Student: The target is a pathogenicity island protein from Lactobacillaceae.

Target sequence: MNPKQIEEEMYNYIREHDATSFVELEQLFDRLNYDYHGGLEIGVHGQRNLSFWFDWSSDAVQIFDNVITRPDVAMQISSPMIYLIDGAVPSLPVAKTDREYKYPHWLPIVFTVNHKQALS

Starting nanobody sequence: QVQLVESGGALVQPGGSLRLSCAASGFTVSNYDMRWYRQAPGKEREWVATIYGDSGDTAYEDSVKGRFTISRDDARNTVYLQMNSLKPEDTAVYYCAKMGDDPSPLLSTASWGQGTQVTVSS

Predicted structure:
């Protein structure tokens, strides 16, 4: 499956499964037989002490970036409890907002597709 | 290409000391925030220490304050973690990380090395 096909599968998954987590995206990659593992930390633009997720390849991060920058895809800060159910919680202090922090924090997020704002 | 190679991990007795090295290539370490993380088997990765690229200031996770020191040698393009008063709880694979640029409107990325094993046991 080429990168564009994986990108569309990710978008469609988020569209069909409101409030999608990084863990669900990893499960999707596994079902597609796509190896997303790598050495990159995915951080918050302009925020030196906020991270979204860990251990993805540069190719996987590029696919993800192409999806989340679509105008109808939104990110929302979430409860870490969504991630605790799967047992995949980073061992950093949890950020409750996207404010500036003085040392590393994990910002738990989920993804949605907003069907009403596809043109804005 | 960015490469980070950790070394210096070893088996050491409780109370001992160890210095880890992170040799960097493909970028200048003093231009970036550099971090150490660690991960024990079956546990989540945890942040250990940061050295900030712009100021050279350092920050530490509470359990290692006063025992560990992050530093860098700009001439060798290398980051260090001096670990003193080691405890069995410090047993983990230690990873060096280059904190990233902001290459997109929403994301930044950081690169990690392959890690070096530190084992503290009698």
């Amino acid at each position: 499956m080429n990168p564009k096909q994986i990108e569309e599968e990710m978008y469609n998954y988020i569209r069909e499964h409101d409030a999608t987590s990084f863990v669900e995206l990893e499960q999707l990659f596994d079902r597609l037989n796509y190896d997303y593992h790598g050495g990159l930390e995915i951080g918050v633009h302009g925020q030196r002490n906020l991270s979204f997720w860990f251990d993805w390849s540069s190719d996987a991060v590029q696919i993800f970036d192409n999806v989340i920058t679509r105008p109808d895809v939104a990110m929302q800060i979430s409860s870490p409890m969504i991630y605790l159910i799967d047992g995949a919680v980073p061992s950093l202090p949890v950020a409750k907002t996207d404010r500036e922090y003085k040392y590393p924090h994990w910002l738990p997020i989920v993804f949605t597709v907003n069907h009403k704002q596809a043109l804005s | 290409q960015v490469q980070l190679v950790e070394s210096g991990g070893a088996l050491v007795q409780p109370g001992g000391s160890l210095r880890l090295s992170c040799a960097a290539s493909g970028f200048t370490v003093s231009n970036y925030d550099m971090r150490w993380y660690r991960q024990a088997p079956g546990k989540e990765r945890e942040w250990v220490a940061t050295i900030y690229g712009d100021s050279g200031d350092t920050a530490y996770e509470d359990s290692v304050k006063g025992r560990f020191t992050i530093s860098r040698d700009d001439a060798r393009n290398t980051v260090y973690l001096q670990m003193n008063s080691l405890k069995p709880e410090d047993t983990a694979v230690y990873y060096c990380a280059k904190m990233g640029d902001d290459p997109s409107p929403l994301l930044s990325t950081a690169s990690w090395g392959q890690g070096t094993q530190v084992t503290v046991s009698s």

Tutor: All structures and binding outcomes discussed here are computed predictions, not measurements.

Student: Numbering each chain sequentially, does the binder's Thr109Trp mutation make it less sticky toward the target?

Tutor: No, it is predicted to be about equally sticky. Thr109, in the binder's CDR3 loop, only grazes the target's Leu40, Glu41 and Val61. Tryptophan rests against Leu40 and Val61, but the added hydrophobic contact brings no clear gain. The starting design remains the parent, the one each variant is built on and compared with.

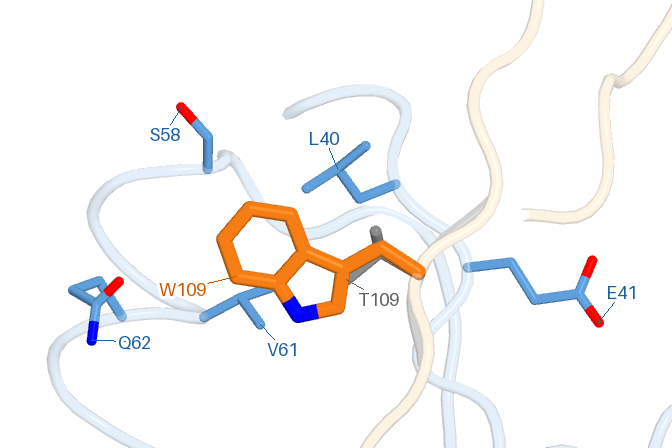
Thr109Trp near target Leu40, Glu41 and Val61, with the old side chain gray, the new one orange and target residues blue. Throughout, dashed lines are the polar contacts of just the one model drawn; some don't hold up in repeat predictions, and the text doesn't count them.

Student: Does Ser108Asp compromise recognition of the target?

Tutor: No, predicted recognition is essentially unaffected. This CDR3 residue forms a backbone-to-backbone hydrogen bond with the target's Gly43. Aspartate keeps it, and also touches and hydrogen-bonds to target His45. The cost of drawing a charged group out of water may offset that new bond. The parent keeps serine.

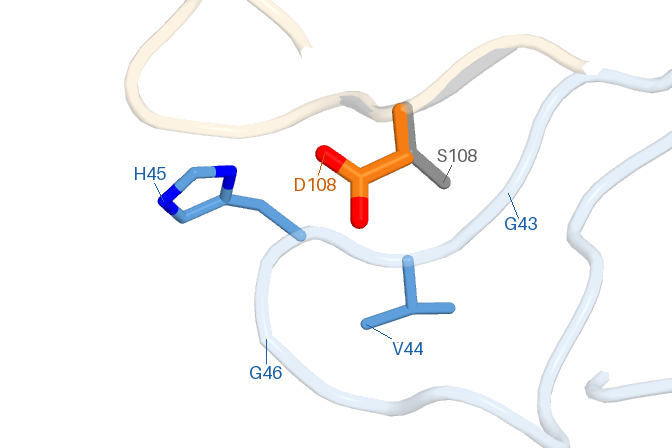
Ser108Asp beside target Gly43, Val44 and His45.

Student: Does Arg35Tyr impair binding to the target?

Tutor: Yes, predicted binding is impaired. Arg35, in CDR1, makes a salt bridge with the target's Glu41, hydrogen-bonds to its Asn49 and the backbone of its Arg48, and leans on its Pro104. With tyrosine, the binder has no reliable placement, plausibly because a rigid, neutral ring cannot replace a positive group that donates several hydrogen bonds. Arginine stays.

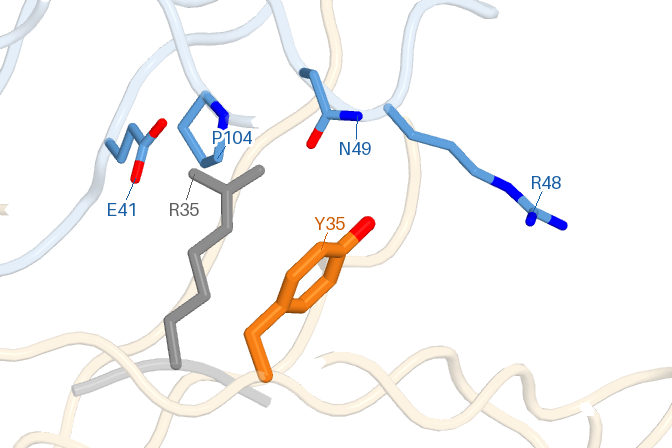
Arg35Tyr with target Glu41, Arg48, Asn49 and Pro104.

Student: Does the Ser104Glu variant still hold onto the target as well as before?

Tutor: No, it is expected to hold on less well. Ser104, in CDR3, hydrogen-bonds to the target's Asp65 and, through its own backbone, to target His45. The variant's bound arrangement is uncertain, but a longer, negative side chain would probably be repelled by Asp65. The mutation is dropped.

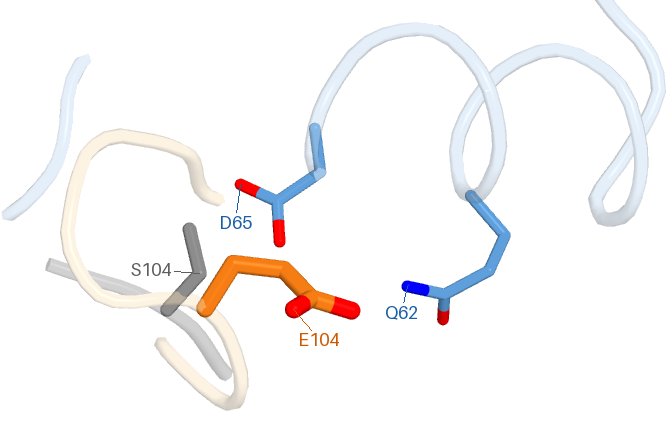
Ser104Glu near target Gln62 and Asp65.

Student: Briefly: Arg35Gly with Leu107Pro, and binding?

Tutor: The pair impairs predicted binding. Glycine removes the binder's Arg35 side chain and its polar network. Proline replaces a CDR3 leucine nestled against the target's Ile42, Phe52, Phe64, Asp65 and Ile68, and may also distort the loop. No dependable complex emerges, and either mutation could be responsible. Neither is kept.

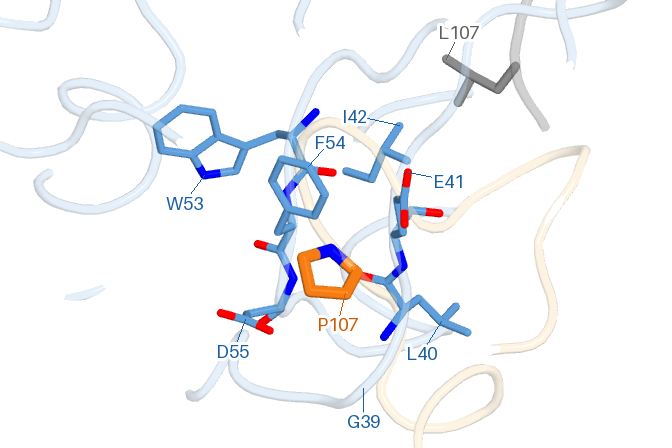
Leu107Pro, overlaid on the parent's pose, with target Ile42, Trp53, Phe54 and Asp55.

Student: With Leu107Ile and Thr109Ile together, does the binder become less sticky?

Tutor: No, it is predicted to become stickier. In CDR3, Ile107 still meets the target's Ile42, Phe52 and Asp65, though here it lacks leucine's contacts with Phe64 and Ile68. The binder's Ile109 settles against target Leu40 and Val61, which threonine only brushes. Branched hydrocarbon side chains may suit these largely nonpolar patches, but neither mutation can be credited alone. This variant becomes the parent.

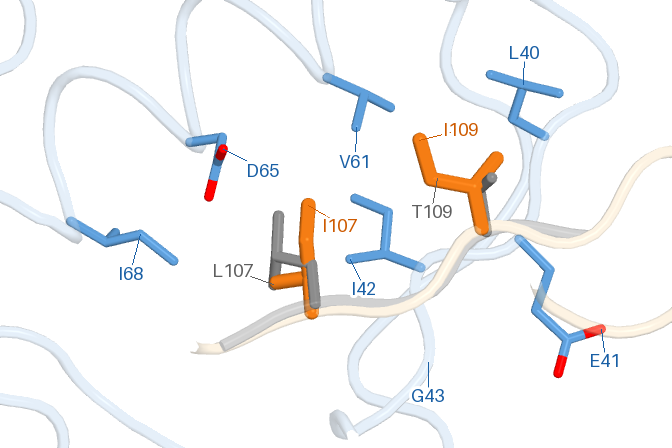
Leu107Ile and Thr109Ile with target Leu40, Ile42, Val61 and Asp65.

Student: Does Tyr52Met with Ile109Asn compromise recognition?

Tutor: Yes, predicted recognition is severely compromised. Tyr52, in CDR2, lies against the target's Arg48 and hydrogen-bonds to its Asn49 and the backbone of its Lys102. Methionine has neither the ring nor the hydroxyl, while asparagine at binder position 109 would bring a polar amide to target Leu40 and Val61. The variant cannot be placed with confidence, and both changes may contribute. The parent stands.

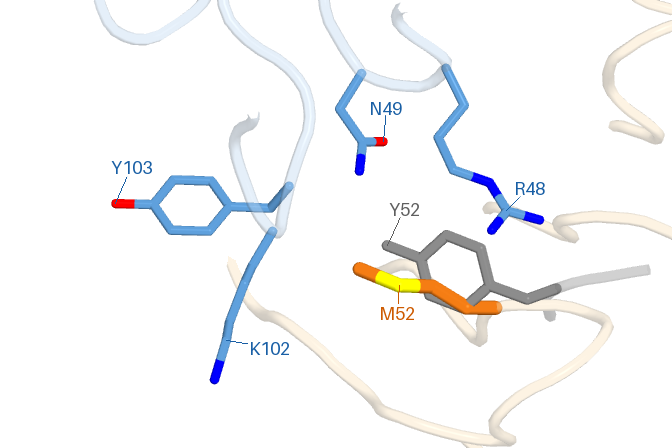
Tyr52Met near target Arg48, Asn49 and Lys102.

Student: Does Asp102Thr impair binding?

Tutor: No, modelled binding is left about intact. Aspartate and threonine at this CDR3 position both sit against the target's His45, which suggests that the contact does not need a negative charge. With no clear gain, the parent keeps aspartate.

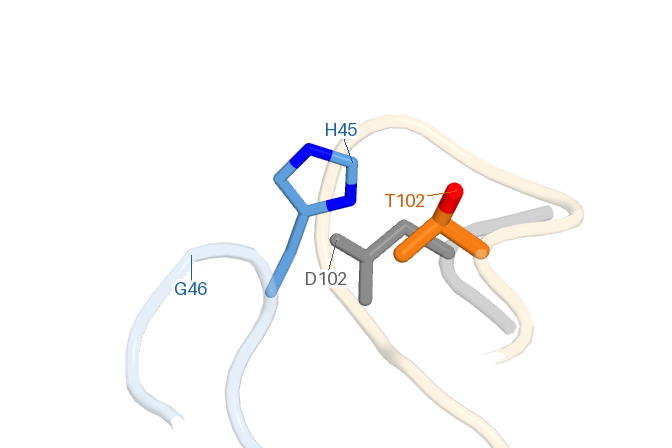
Asp102Thr beside target His45 and Gly46.

Student: Does the Arg35His variant hold on as well as the parent?

Tutor: No, its predicted hold is far weaker. Histidine is shorter than arginine and mostly uncharged at neutral pH, so it probably cannot pair with the target's Glu41 while also reaching its Arg48 and Asn49. No convincing binding mode appears, and arginine stays.

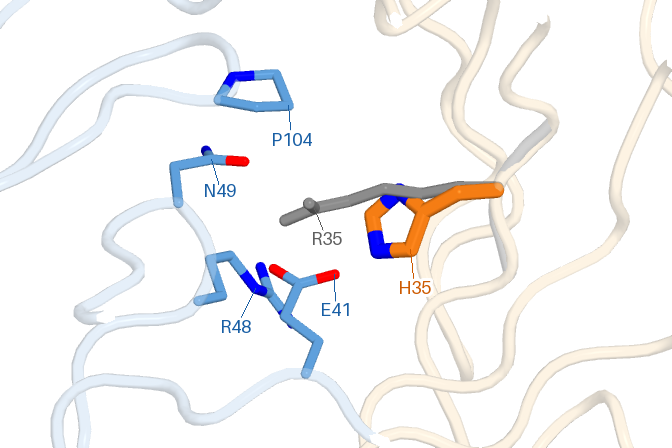
Arg35His, overlaid on the parent's pose, with target Glu41, Arg48 and Asn49.

Student: Briefly: Ala110Pro and binding?

Tutor: It impairs predicted binding. Ala110, in CDR3, touches the target's Glu41 and shares a backbone-to-backbone hydrogen bond with it. Proline has no amide hydrogen, and its ring adds bulk and restricts the backbone, so it likely disrupts pairing with this target strand. The variant's position on the target is unresolved, and it is set aside.

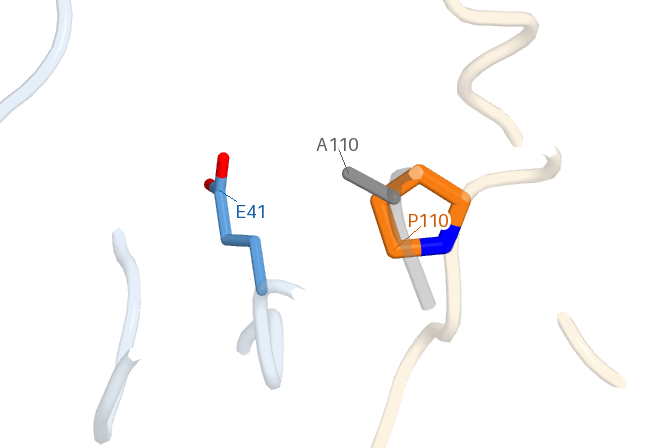
Ala110Pro beside target Glu41.

Student: With Tyr52Asn, does the binder become less sticky?

Tutor: Yes, less sticky by prediction. Asparagine can form hydrogen bonds, but it is probably too short to reach the target's Asn49 and Lys102 as tyrosine does, and it offers target Arg48 no broad ring to lie against. Its own contacts cannot be assigned reliably. Tyrosine stays.

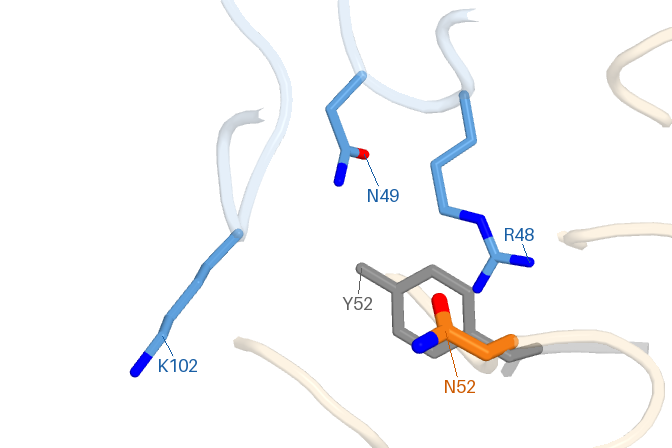
Tyr52Asn with target Arg48, Asn49 and Lys102.

Student: Does Arg35Tyr compromise recognition now that the parent carries Ile107 and Ile109?

Tutor: Yes, predicted recognition is badly compromised, again with no trustworthy bound structure. The CDR3 isoleucines apparently cannot make up for losing the salt bridge to target Glu41 and the neighbouring hydrogen bonds. The parent is unchanged.

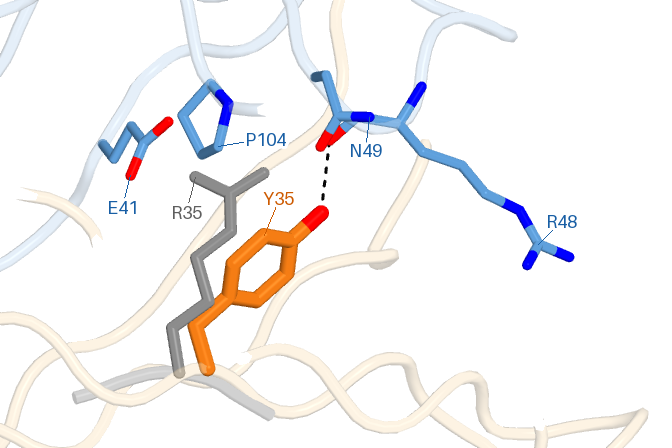
Arg35Tyr near target Glu41, Arg48, Asn49 and Pro104.

Student: Does Ala110Gly impair binding?

Tutor: No, it improves predicted binding. Glycine gives up alanine's packing against the target's Glu41 but keeps the backbone hydrogen bond, and the binder's Met99, also in CDR3, now rests on Glu41. Removing the methyl group may give the loop room or freedom to settle along the target strand. Gly110 joins the parent.

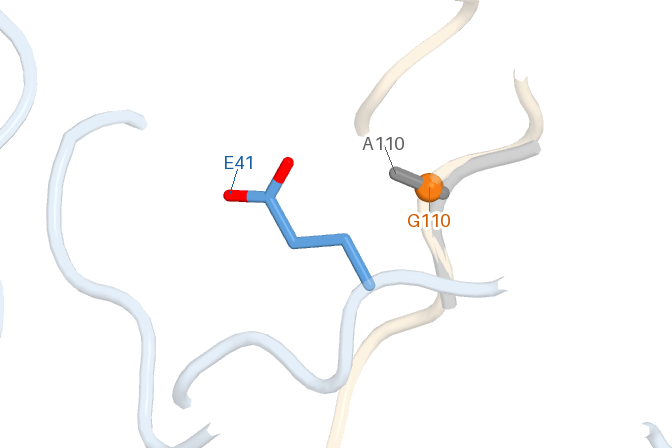
Ala110Gly beside target Glu41.

Student: Does the Gly110Lys variant still hold on as well as before?

Tutor: No, it is expected to hold on far less well. Lysine might seem a natural partner for the target's Glu41, but the parent's bond here runs between backbones, and the variant finds no well-defined fit. Together with the alanine, proline and glycine results, this suggests that the position needs a small residue with an adaptable backbone. Glycine stays.

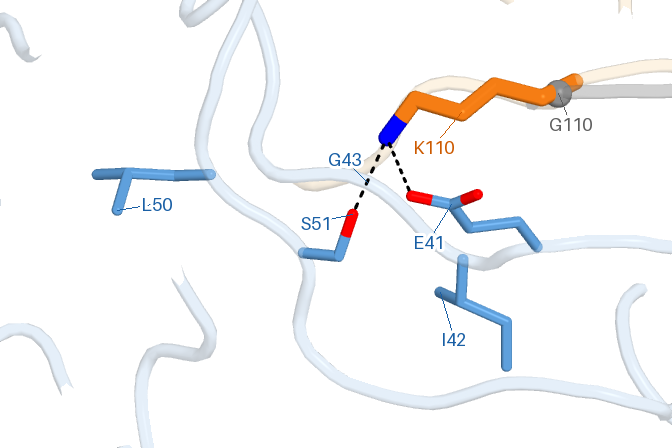
Gly110Lys near target Glu41, Ile42 and Gly43.

Student: Briefly: Pro103Leu and binding?

Tutor: It improves predicted binding. Pro103, in CDR3, makes no consistent contact with the target, whereas leucine lies against Asp65 on a target helix. Elsewhere, binder Tyr52 gains packing against target Asn49 and binder Trp112 against target Asp55, while binder Glu44 loses touch with target Ser91. The benefit could come from leucine's own contact or from a freer loop that lets the binder shift. Leu103 is carried forward.

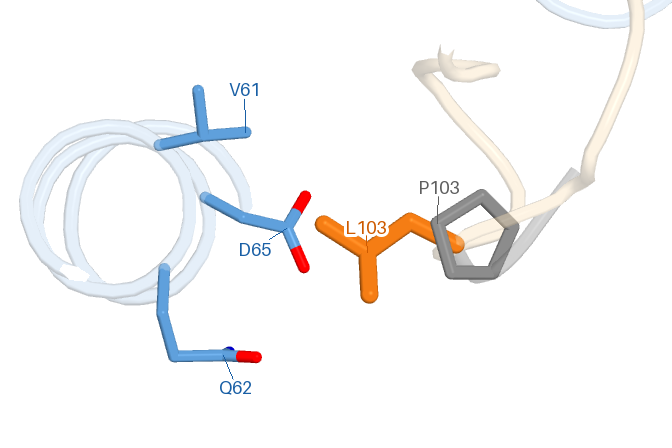
Pro103Leu with target Val61, Gln62 and Asp65.

Student: With Arg35Thr and Asp54Trp, does the binder become less sticky?

Tutor: Yes, it is predicted to be much less sticky. In the parent, Arg35 pairs with the target's Glu41, and Asp54, in CDR2, pairs with the target's Arg48. Both replacements are neutral and cannot form those salt bridges, and the variant's placement is unreliable. Each mutation's share of the loss is unknown, and neither is kept.

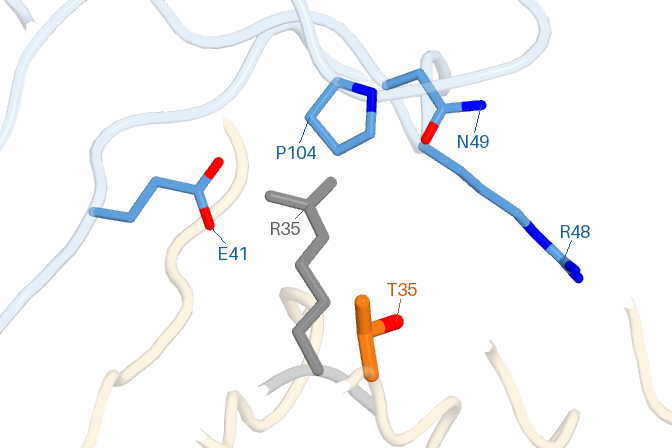
Arg35Thr with target Glu41, Arg48, Asn49 and Pro104.

Student: Does Ser108Phe compromise recognition?

Tutor: Yes, predicted recognition is greatly compromised. Phenylalanine keeps the backbone bond to the target's Gly43 and adds packing against its Gly43, Val44, His45, Gln47 and Arg48, so the contacts alone do not explain the loss. Since the smaller aspartate is tolerated, the ring may be crowding this stretch of the target. Serine stays.

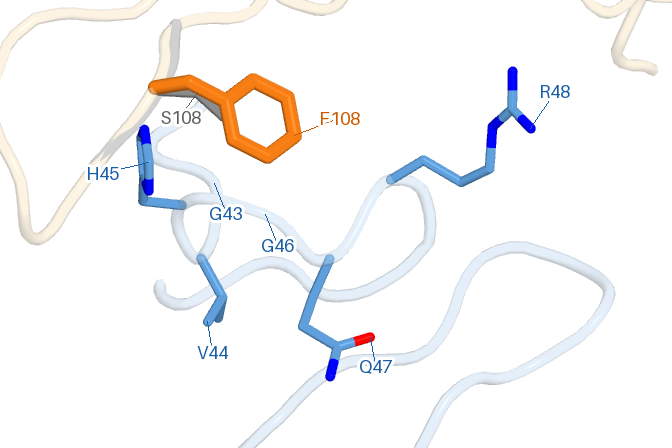
Ser108Phe beside the target segment from Gly43 to Arg48.

Student: Does Ala59Asp impair binding?

Tutor: Yes, predicted binding is strongly impaired. At this CDR2 position, both residues only skim the target's Lys102 and Tyr103. Farther away, binder Arg35 gains a hydrogen bond to target Asn49, but binder Arg45 loses its backbone hydrogen bond to target Ser91, and binder Trp112 leaves target Asp55. The local contacts offer no explanation, though the distant changes hint that the binder sits differently. The parent keeps alanine.

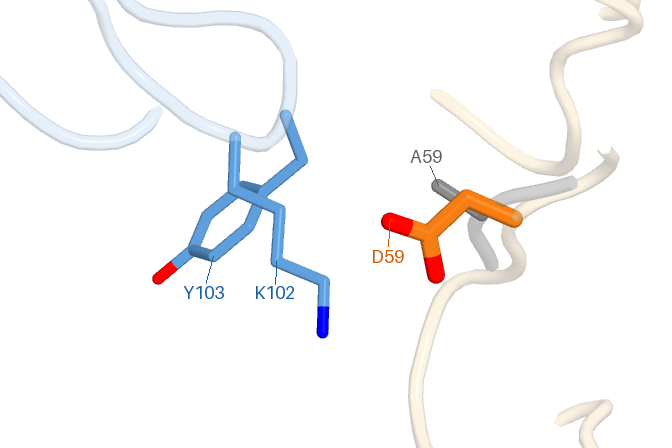
Ala59Asp near target Lys102 and Tyr103.

Student: Which design is best overall?

Tutor: The one carrying Pro103Leu, Leu107Ile, Thr109Ile and Ala110Gly. It is predicted to bind far better than the starting nanobody, and its interface is modelled with confidence.

Final sequence: QVQLVESGGALVQPGGSLRLSCAASGFTVSNYDMRWYRQAPGKEREWVATIYGDSGDTAYEDSVKGRFTISRDDARNTVYLQMNSLKPEDTAVYYCAKMGDDLSPLISIGSWGQGTQVTVSS

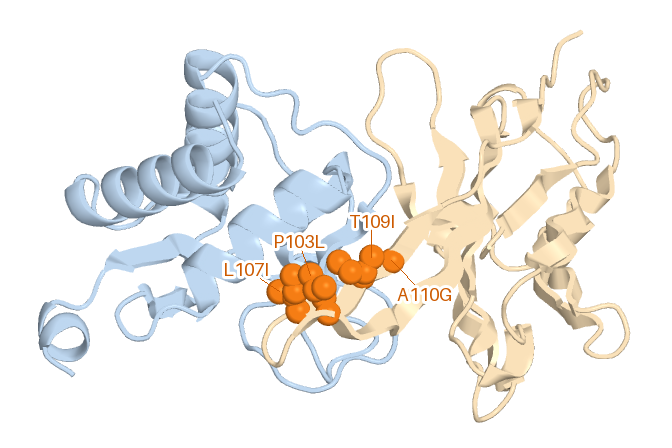
The whole final complex, with the target pale blue, the binder pale orange and side chains that differ from the start as orange spheres.

Student: What does this target want from a binder?

Tutor: The predictions favor a CDR3 that pairs backbone to backbone with the target, with binder Leu106, Ser108 and Gly110 meeting target His45, Gly43 and Glu41 respectively. Around that pairing they favor aliphatic side chains. The binder's Leu103 reaches target Asp65, its Leu106 covers target Ile68, Thr69 and Met75, and its Ile109 covers target Leu40 and Val61. In the final complex, its Ile107 meets target Ile42, Phe52, Phe64 and Asp65. The evidence supports the two isoleucines only as a pair.

They also favor keeping the polar network. On the binder, that means arginine at 35 for target Glu41, tyrosine at 52 for target Arg48, Asn49 and Lys102, and a small hydrogen-bond donor at 104 for target Asp65. Binder Asp33 and Asp54 pair with target Arg48. From the binder's framework, Tyr37 bonds to target Glu41, Arg45 pairs with target Asp55, and Trp47 lies against target Tyr103 and Pro104, although no variant isolates these aspartate or framework contacts.

The changes to avoid in the binder are replacing Arg35 or Tyr52, glutamate at 104, aspartate at 59, a bulky ring at 108, and proline or a long side chain at 110. Extra contact alone does not ensure better predicted binding, and the predictions favor keeping positions 108 and 110 small, where the two backbones meet.